Client: The target is a WYL domain-containing protein from Bacillus, possibly just one domain: MSYCRYGNTQRVIQHLRLLITDGNWYCFSWDLDKNEFRNFRCDYIQSVKYKDKESIPFTEETISSLFRKQFNTQRPFSFKVKLSDKGVEQFYKRIYDNISLQEEEQQNKYIIGTFGEKEIDFLVQYFLSFGKEIKIISPEMLRSKYKEYLKDILADCYKIESRSHTK

The starting design is an 84-residue minibinder: NLLLTEEEARNPPTFGTDEETLAIYRRNRASAVRYIRQHEDGLRSGYLSEREARRHRLKVAILKLAVKEYDAYIAVLEERIRNR

Here is the predicted structure of the unmutated complex.
């Protein structure tokens, strides 16, 4: 039984199986906070603490049937993002298994990968961690979410408490 | 519960026919090998702190375990296909 930090959230899970599909590692688990089976991307897990709790005794048939359901095509979207040389340094500091570094002609460096709707918030924050060293090439939906997040950050930075005015 | 039991290893989850399932596991195994190489490239880059390097080594260890698990599944499926 584990307590884990997954992206920006904390969860209590019972790990059941490890799997890899389409280049992504998953911890197929029972989410004890939500009482449901979940696939957690291992590369999104930031930390793990073990808890001393009794396990739920799921049957092998239950695990197998739910495991098969999780293999449908849940990641229909692809992204491509250009990196500067400093961006490549940043990329190597934390590699996620669904994100590959590629070099094209003229030594242009890119990261590419696939994603689904549930991963958009993570990817936006991941791209923000690159600062100025990144340019999102595709898809437009991801670029729009990224811009929206930047607008929110700017708005928060300029938030001003009430001030008295002299007359 | 980090490793497959013998029963789990003998009963790979299937996705359609045995041939279709085998193709999926082979593809996923190849992906795991590519990600191992990418993490190893990061370890050789010179950009990593010791904490970051430990994370990469952990990921390589997990990926190598996955390769072993997929090799077990592949062997079972190959045997099933041969014995038809």
């Amino acid at each position: 039984m584990s307590y884990c930090r997954y992206g920006n959230t904390q969860r209590v899970i019972q790990h059941l199986r490890l799997l890899i599909t389409d280049g992504n590692w998953y911890c197929f688990s029972w989410d004890l906070d939500k009482n449901e089976f979940r696939n957690f991307r291992c590369d999104y897990i930031q930390s793990v603490k073990y808890k001393d709790k009794e396990s739920i005794p799921f049957t092998e048939e239950t695990i197998s049937s739910l495991f098969r359901k999780q293999f449908n095509t849940q990641r229909p979207f692809s992204f491509k993002v250009k990196l500067s040389d400093k961006g490549v340094e940043q990329f190597y500091k934390r590699i996620y298994d669904n994100i590959s570094l590629q070099e094209e002609e003229q030594q242009n460096k890119y990261i590419i990968g696939t994603f689904g709707e549930k991963e958009i918030d993570f990817l936006v924050q991941y791209f923000l961690s690159f600062g100025k060293e990144i340019k999102i090439i595709s898809p437009e939906m991801l670029r729009s979410k990224y811009k929206e997040y930047l607008k929110d950050i700017l708005a928060d930075c300029y938030k001003i408490e009430s001030r008295s005015h002299t007359k | 519960n980090l490793l497959l039991t013998e029963e789990e290893a003998r009963n790979p989850p299937t996705f359609g026919t045995d041939e279709e399932t085998l193709a999926i596991y082979r593809r996923n195994r190849a992906s795991a090998v590519r990600y191992i190489r990418q993490h190893e490239d990061g370890l050789r880059s010179g950009y990593l702190s010791e904490r970051e390097a430990r994370r990469h080594r952990l990921k390589v260890a997990i990926l190598k375990l996955a390769v072993k698990e997929y090799d077990a599944y592949i062997a079972v499926l190959e045997e099933r296909i041969r014995n038809r």

What is the site like?

Consultant: The binder's second and third helices and their connecting loop meet the target from E89 to L101, a mix of aromatic rings, charges and accessible backbone. Other contacts reach target I20, W25, F67 and F71. All structures and binding outcomes here are computed, not measured. Each trial is compared with the template, the best design so far.

Client: Trial 1 is Y47K/A66W. Binder loop residue Y47 rests against target E89 and Y92, and A66, in helix 3, against target W25.

Consultant: Predicted affinity falls sharply, and both replacements are dropped. The variant cannot be placed reliably, so its contacts are unknown. Losing the tyrosine ring or crowding target W25 could be responsible.

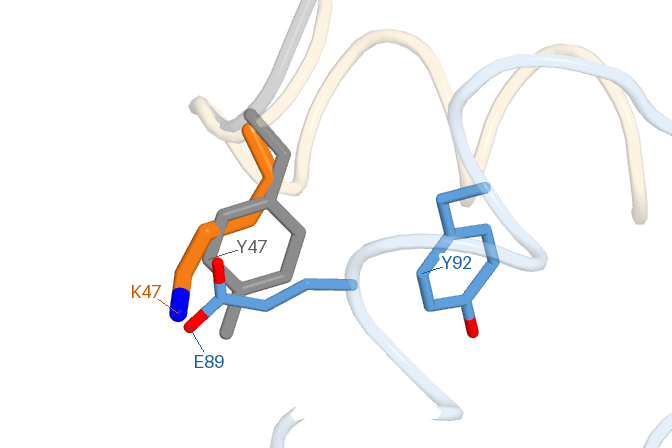
Y47K overlaid on the template's pose, with the old side chain gray, the new one orange, and target E89 and Y92 blue. In every panel, a dashed line is a polar contact in that particular model; the text goes by what most predictions agree on, which may be fewer bonds.

Client: Trial 2 is R27N/R55D. Binder R27, in helix 2, has no stable contact, while R55, in helix 3, lies against the similarly charged target R94.

Consultant: Predicted binding is essentially unchanged, so the template stays. Neither new residue holds a contact. Any relief from repulsion may be offset, since binder K59 now approaches target R94 and binder H39 loses its hydrogen bond to target D97.

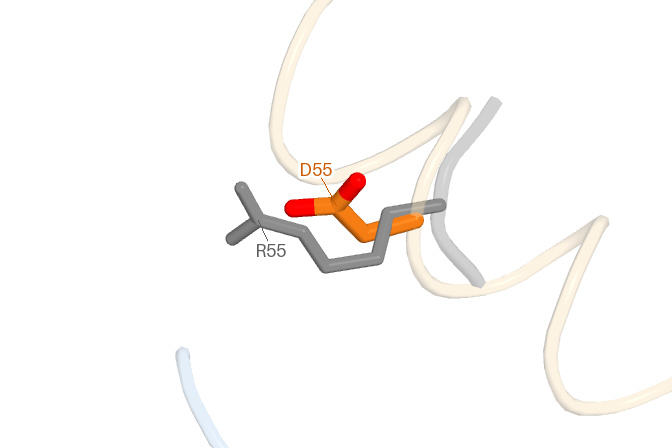
R55D, with the old binder overlaid on the new pose and no target residue near enough to draw.

Client: What about trial 3, E8D/R27Y? Binder E8, in helix 1, grazes target R17, and R27 has no regular partner.

Consultant: Predicted affinity holds about level, and neither is kept. D8 forms a salt bridge with target R17 but also nears target E60, so attraction and repulsion may cancel. Y27 finds no lasting contact.

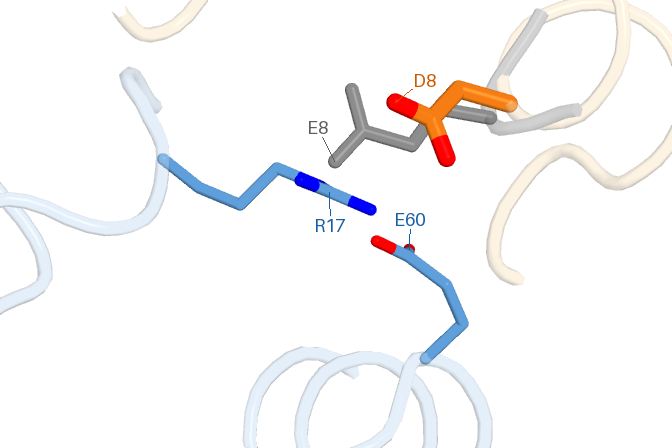
E8D with target R17 and E60.

Client: Trial 4 is N28D/L48Y. Binder N28, in helix 2, touches target I20 and hydrogen-bonds to its backbone. Loop residue L48 leans on target Y92.

Consultant: This is expected to be a weaker binder and is set aside. No dependable pose emerges. Aspartate lacks asparagine's hydrogen-bond donor, and tyrosine may not fit the leucine's space, but both explanations are conjecture.

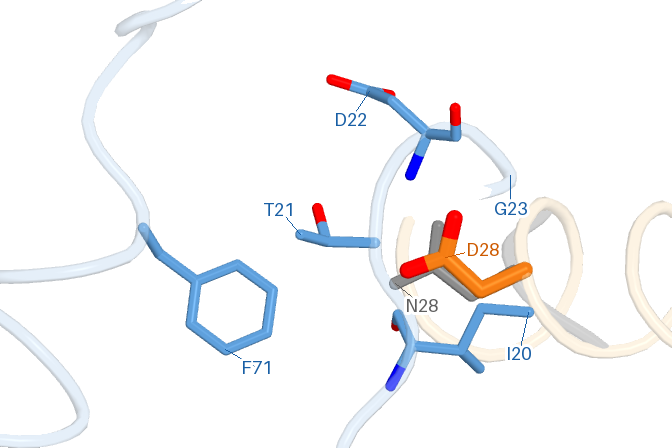
N28D overlaid on the template's pose, near target I20, D22 and F71.

Client: Trial 5 is L2Q/I62Y. Binder L2, near the N terminus, has no consistent contact, and I62, in helix 3, brushes target W25.

Consultant: Predicted binding is about the same, leaving the template in place. Y62 lies against target W25 and C42, with a backbone hydrogen bond to W25. Binder H39 loses its bond to target D97, perhaps offsetting that gain.

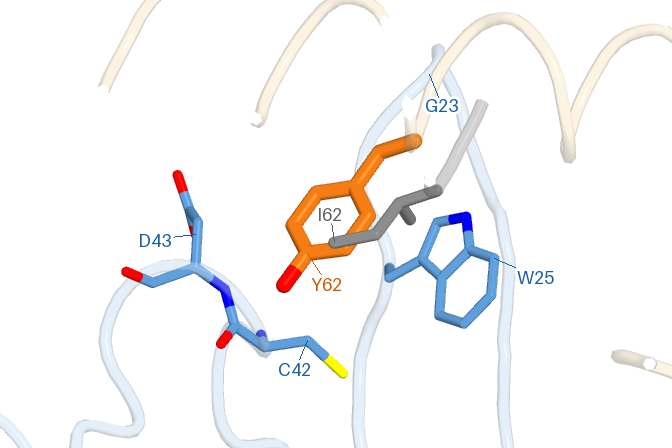
I62Y with target G23, W25, C42 and D43.

Client: Trial 6 is T21S/Y35N, both in helix 2. T21 has no settled contact, while Y35 touches target D97 and hydrogen-bonds to its backbone.

Consultant: Predicted affinity increases, and this becomes the template. N35 keeps both interactions with target D97, while S21 remains unengaged. A compact amide may suit this polar spot, but some contacts elsewhere disappear, and the gain cannot be assigned to either replacement.

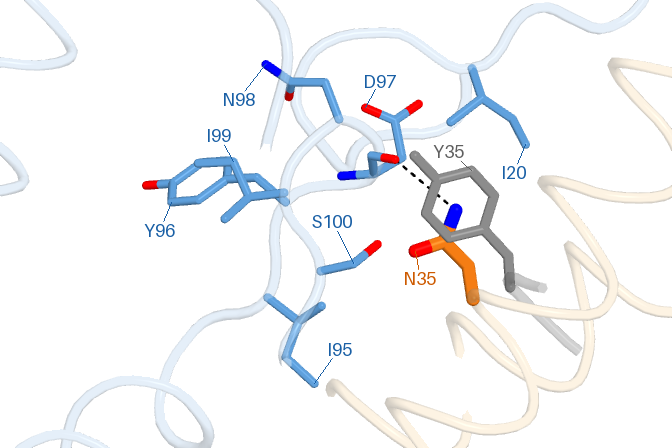
Y35N with target I20 and I95 through S100.

Client: Trial 7 is H39A/E69Q. Binder H39, in helix 2, sits against target I95, and E69, in helix 3, skims target R17 and L18.

Consultant: Predicted binding is reduced, so both are discarded. A39 scarcely reaches target I95, and Q69 has no stable partner. Lost packing at position 39 is a plausible cause, even though binder K59 gains a bond to the target I95 backbone.

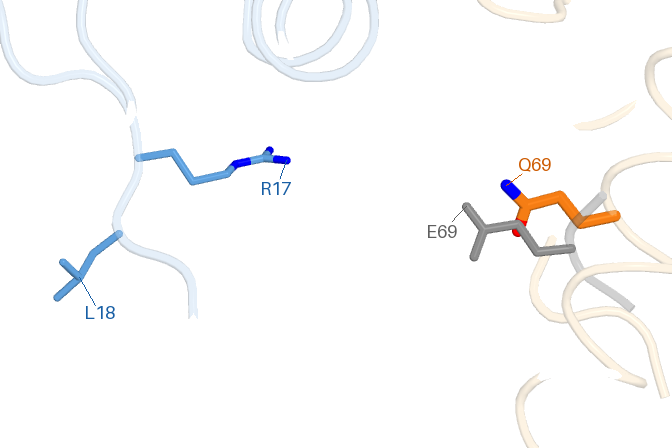
E69Q with target R17 and L18.

Client: Trial 8 puts L63G/A66P into helix 3. L63 contacts target W25, while A66 has no persistent contact in this template.

Consultant: There is little change in predicted affinity, and the template stands. G63 nearly loses target W25 while P66 picks it up, which may compensate. Glycine and proline usually destabilize helices, but no clear penalty shows here.

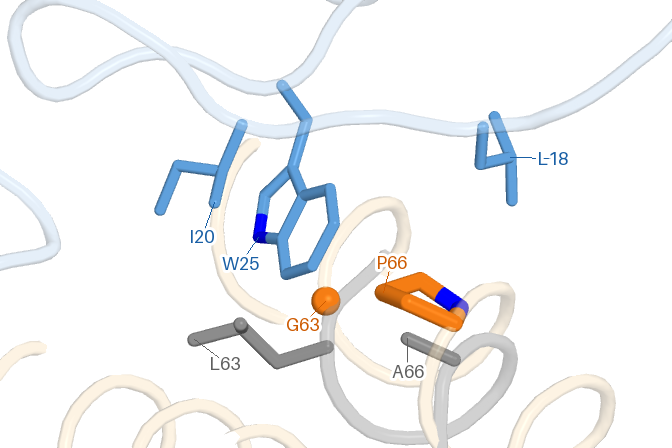
L63G/A66P with target L18, I20 and W25.

Client: Trial 9 is H39R alone, replacing the histidine that lies against target I95.

Consultant: Predicted affinity rises, and H39R joins the template. Arginine preserves the packing and adds a hydrogen bond to the target I95 backbone, probably helped by its longer reach. Binder I24 and R27 also gain contacts with target N72, and binder N35 changes how it bonds to target D97. The replacement earns the credit, though part of its effect may be indirect.

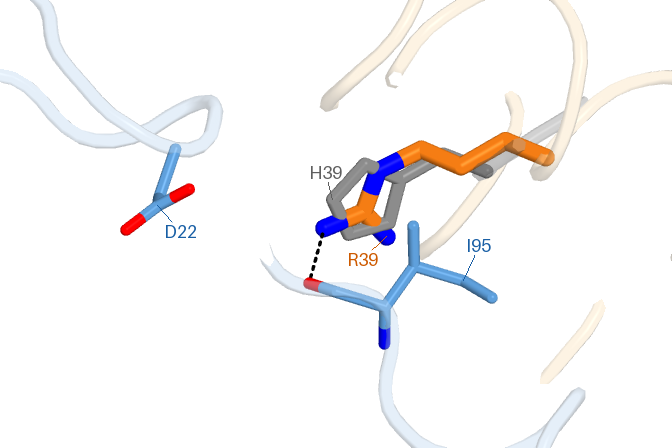
H39R with target D22 and I95.

Client: Trial 10 is F15M/Y47R, both in loops. F15 nestles against target F67, R68 and F71, and Y47 against target E89 and Y92.

Consultant: The variant is expected to be a much weaker binder and is dropped. M15 retains only target F67, and R47 only target E89. Flat rings probably cover these aromatic patches better than flexible chains do. Y47 is also replaced in trial 1, but neither trial isolates it.

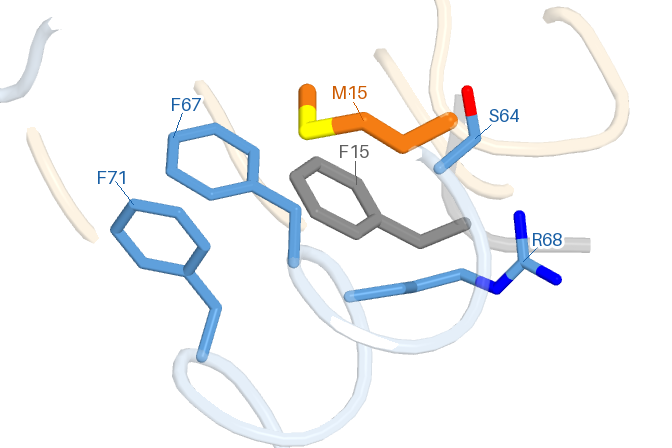
F15M with target S64, F67, R68 and F71.

Client: Trial 11 is T14L/Q38M. Loop residue T14 lightly touches target S64 and R68. Binder Q38, in helix 2, contacts target F91, I95 and S100 and hydrogen-bonds to the backbone of I99 and L101.

Consultant: Predicted affinity decreases steeply, so the template is retained. L14 holds no contact. M38 fits against the same target residues as glutamine but makes none of its hydrogen bonds, suggesting that packing alone cannot satisfy this stretch of backbone.

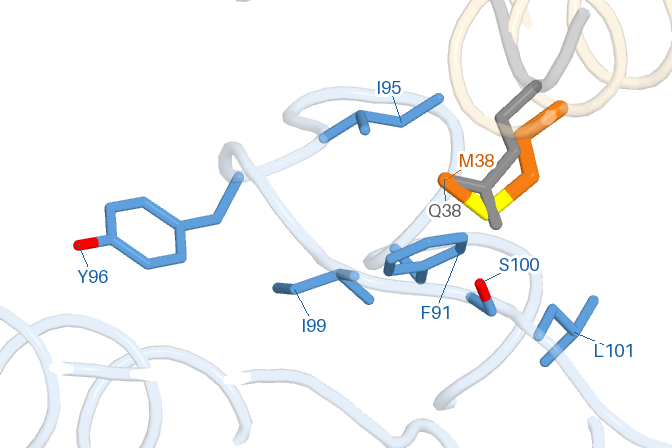
Q38M with target F91, I95, I99, S100 and L101.

Client: Trial 12 is Q38L/I62R. Q38 has those same backbone bonds, and binder I62 now rests on target I20, G23 and W25.

Consultant: Predicted binding is reduced, and neither is adopted. The pose shifts, with L38 touching target F91 and I95 without hydrogen bonds. R62 makes a salt bridge with target D43 but approaches the positive target R41. Binder R39 also loses its backbone bond, so missing hydrogen bonds may again matter.

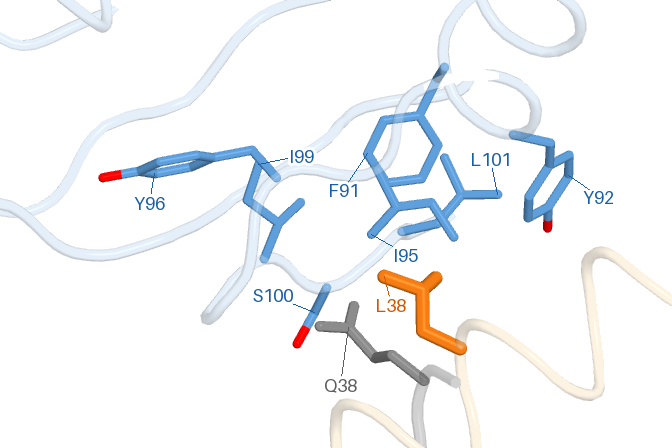
Q38L with target F91, Y92, I95, I99 and L101.

Client: Trial 13 is R34Q/I62L. Binder R34, in helix 2, just reaches target D97, while I62 has the packing described above.

Consultant: Predicted affinity falls, and the pair is left behind. Q34 grazes target S100, and L62 keeps target W25 but loses I20 and G23. Leucine's different branching may fit less well, although removing the arginine could contribute.

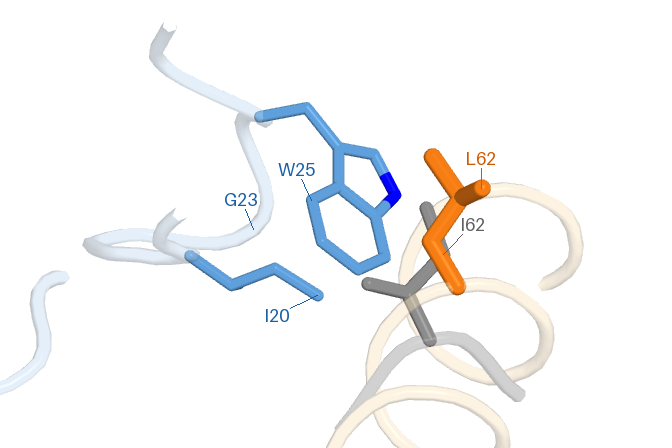
I62L with target I20, G23 and W25.

Client: Trial 14 is S31A/H56S. Binder S31, in helix 2, brushes target D97, and H56, in helix 3, hydrogen-bonds to the target Y92 backbone.

Consultant: The pair leaves predicted binding roughly unchanged and is not carried forward. A31 settles against target D97, while S56 loses contact. Either the histidine's bond contributes little or the alanine makes up for it.

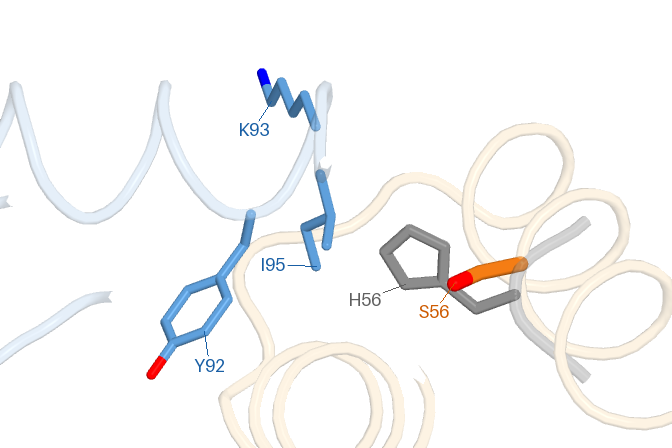
H56S with target Y92, K93 and I95.

Client: Trial 15 is N28W/R39Y. Binder N28 now only skims target F71, and R39 touches target I95 and bonds to its backbone.

Consultant: A weaker binder is expected, so the template stays. W28 lies against target F71, and Y39 keeps both interactions with target I95. However, the pose moves and other contacts vanish, including the bond from binder N35 to target D97. Accommodating the bulky rings may cost more than it returns.

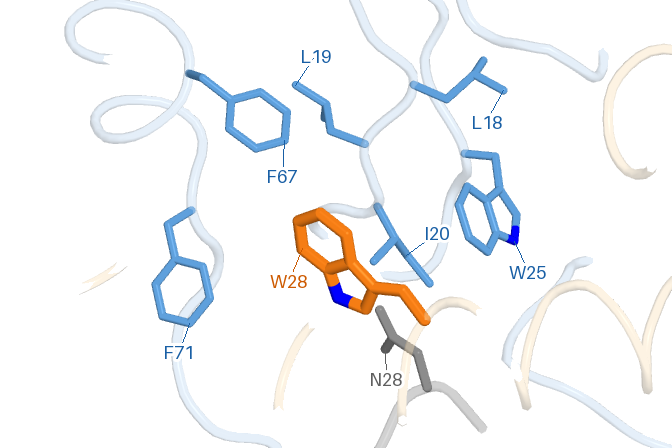
N28W with target I20, W25, F67 and F71.

Client: Trial 16 is Q38D/D41M, both in helix 2. Q38 bonds to the target backbone at I99 and L101 and touches F91, I95 and S100. Binder D41 lies against target Y92.

Consultant: Predicted binding is improved, and both enter the template. In a shifted pose, D38 contacts target F91, S100 and L101 and keeps a hydrogen bond to the L101 backbone. M41 rests on target Y92, and binder L3 gains target F28, L66 and F67. Aspartate can accept a backbone hydrogen bond, and methionine probably suits an aromatic neighbor better than a charge does, but their contributions cannot be separated.

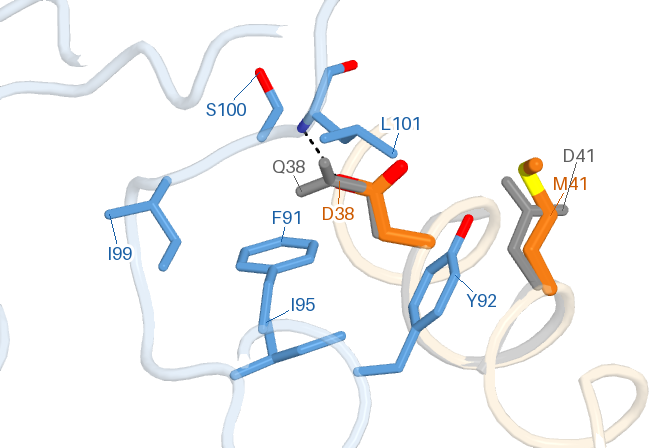
Q38D/D41M, with the old binder overlaid on the new pose, near target F91, Y92, S100 and L101.

Client: Which design is best overall?

Consultant: The one carrying T21S/Y35N/Q38D/H39R/D41M: NLLLTEEEARNPPTFGTDEESLAIYRRNRASAVRNIRDREMGLRSGYLSEREARRHRLKVAILKLAVKEYDAYIAVLEERIRNR

Its predicted binding is far better than the start's, and its interface is modelled with confidence. Binder N35 now bonds to the backbone of target Y96 and I99. Helix 3 reaches target W30, F37 and F58, and binder E52, K59 and E69 form salt bridges with target K93, D97 and K69, respectively.

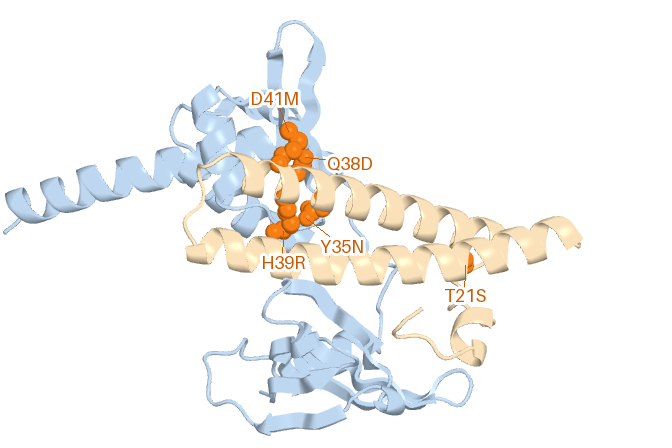
The final complex, with the target pale blue, the binder pale orange, and side chains that differ from the start as orange spheres.

Client: So what does this target want from a binder?

Consultant: The predictions favor polar side chains on helix 2 that hydrogen-bond to the target backbone from I95 to L101: asparagine at binder position 35, an acceptor such as aspartate at 38, and arginine at 39, the only replacement tested alone. Around these they favor nonpolar packing, with methionine at 41 and tyrosine at 47 against target Y92, and phenylalanine at 15 against target F71.

On the less certain evidence of paired replacements, they disfavor nonpolar residues at binder position 38, alanine at 39, loss of the rings at 15 and 47, aspartate or tryptophan at 28, and leucine or arginine at 62. A new contact alone often leaves predicted affinity no higher, so it should be weighed against what the rest of the interface loses.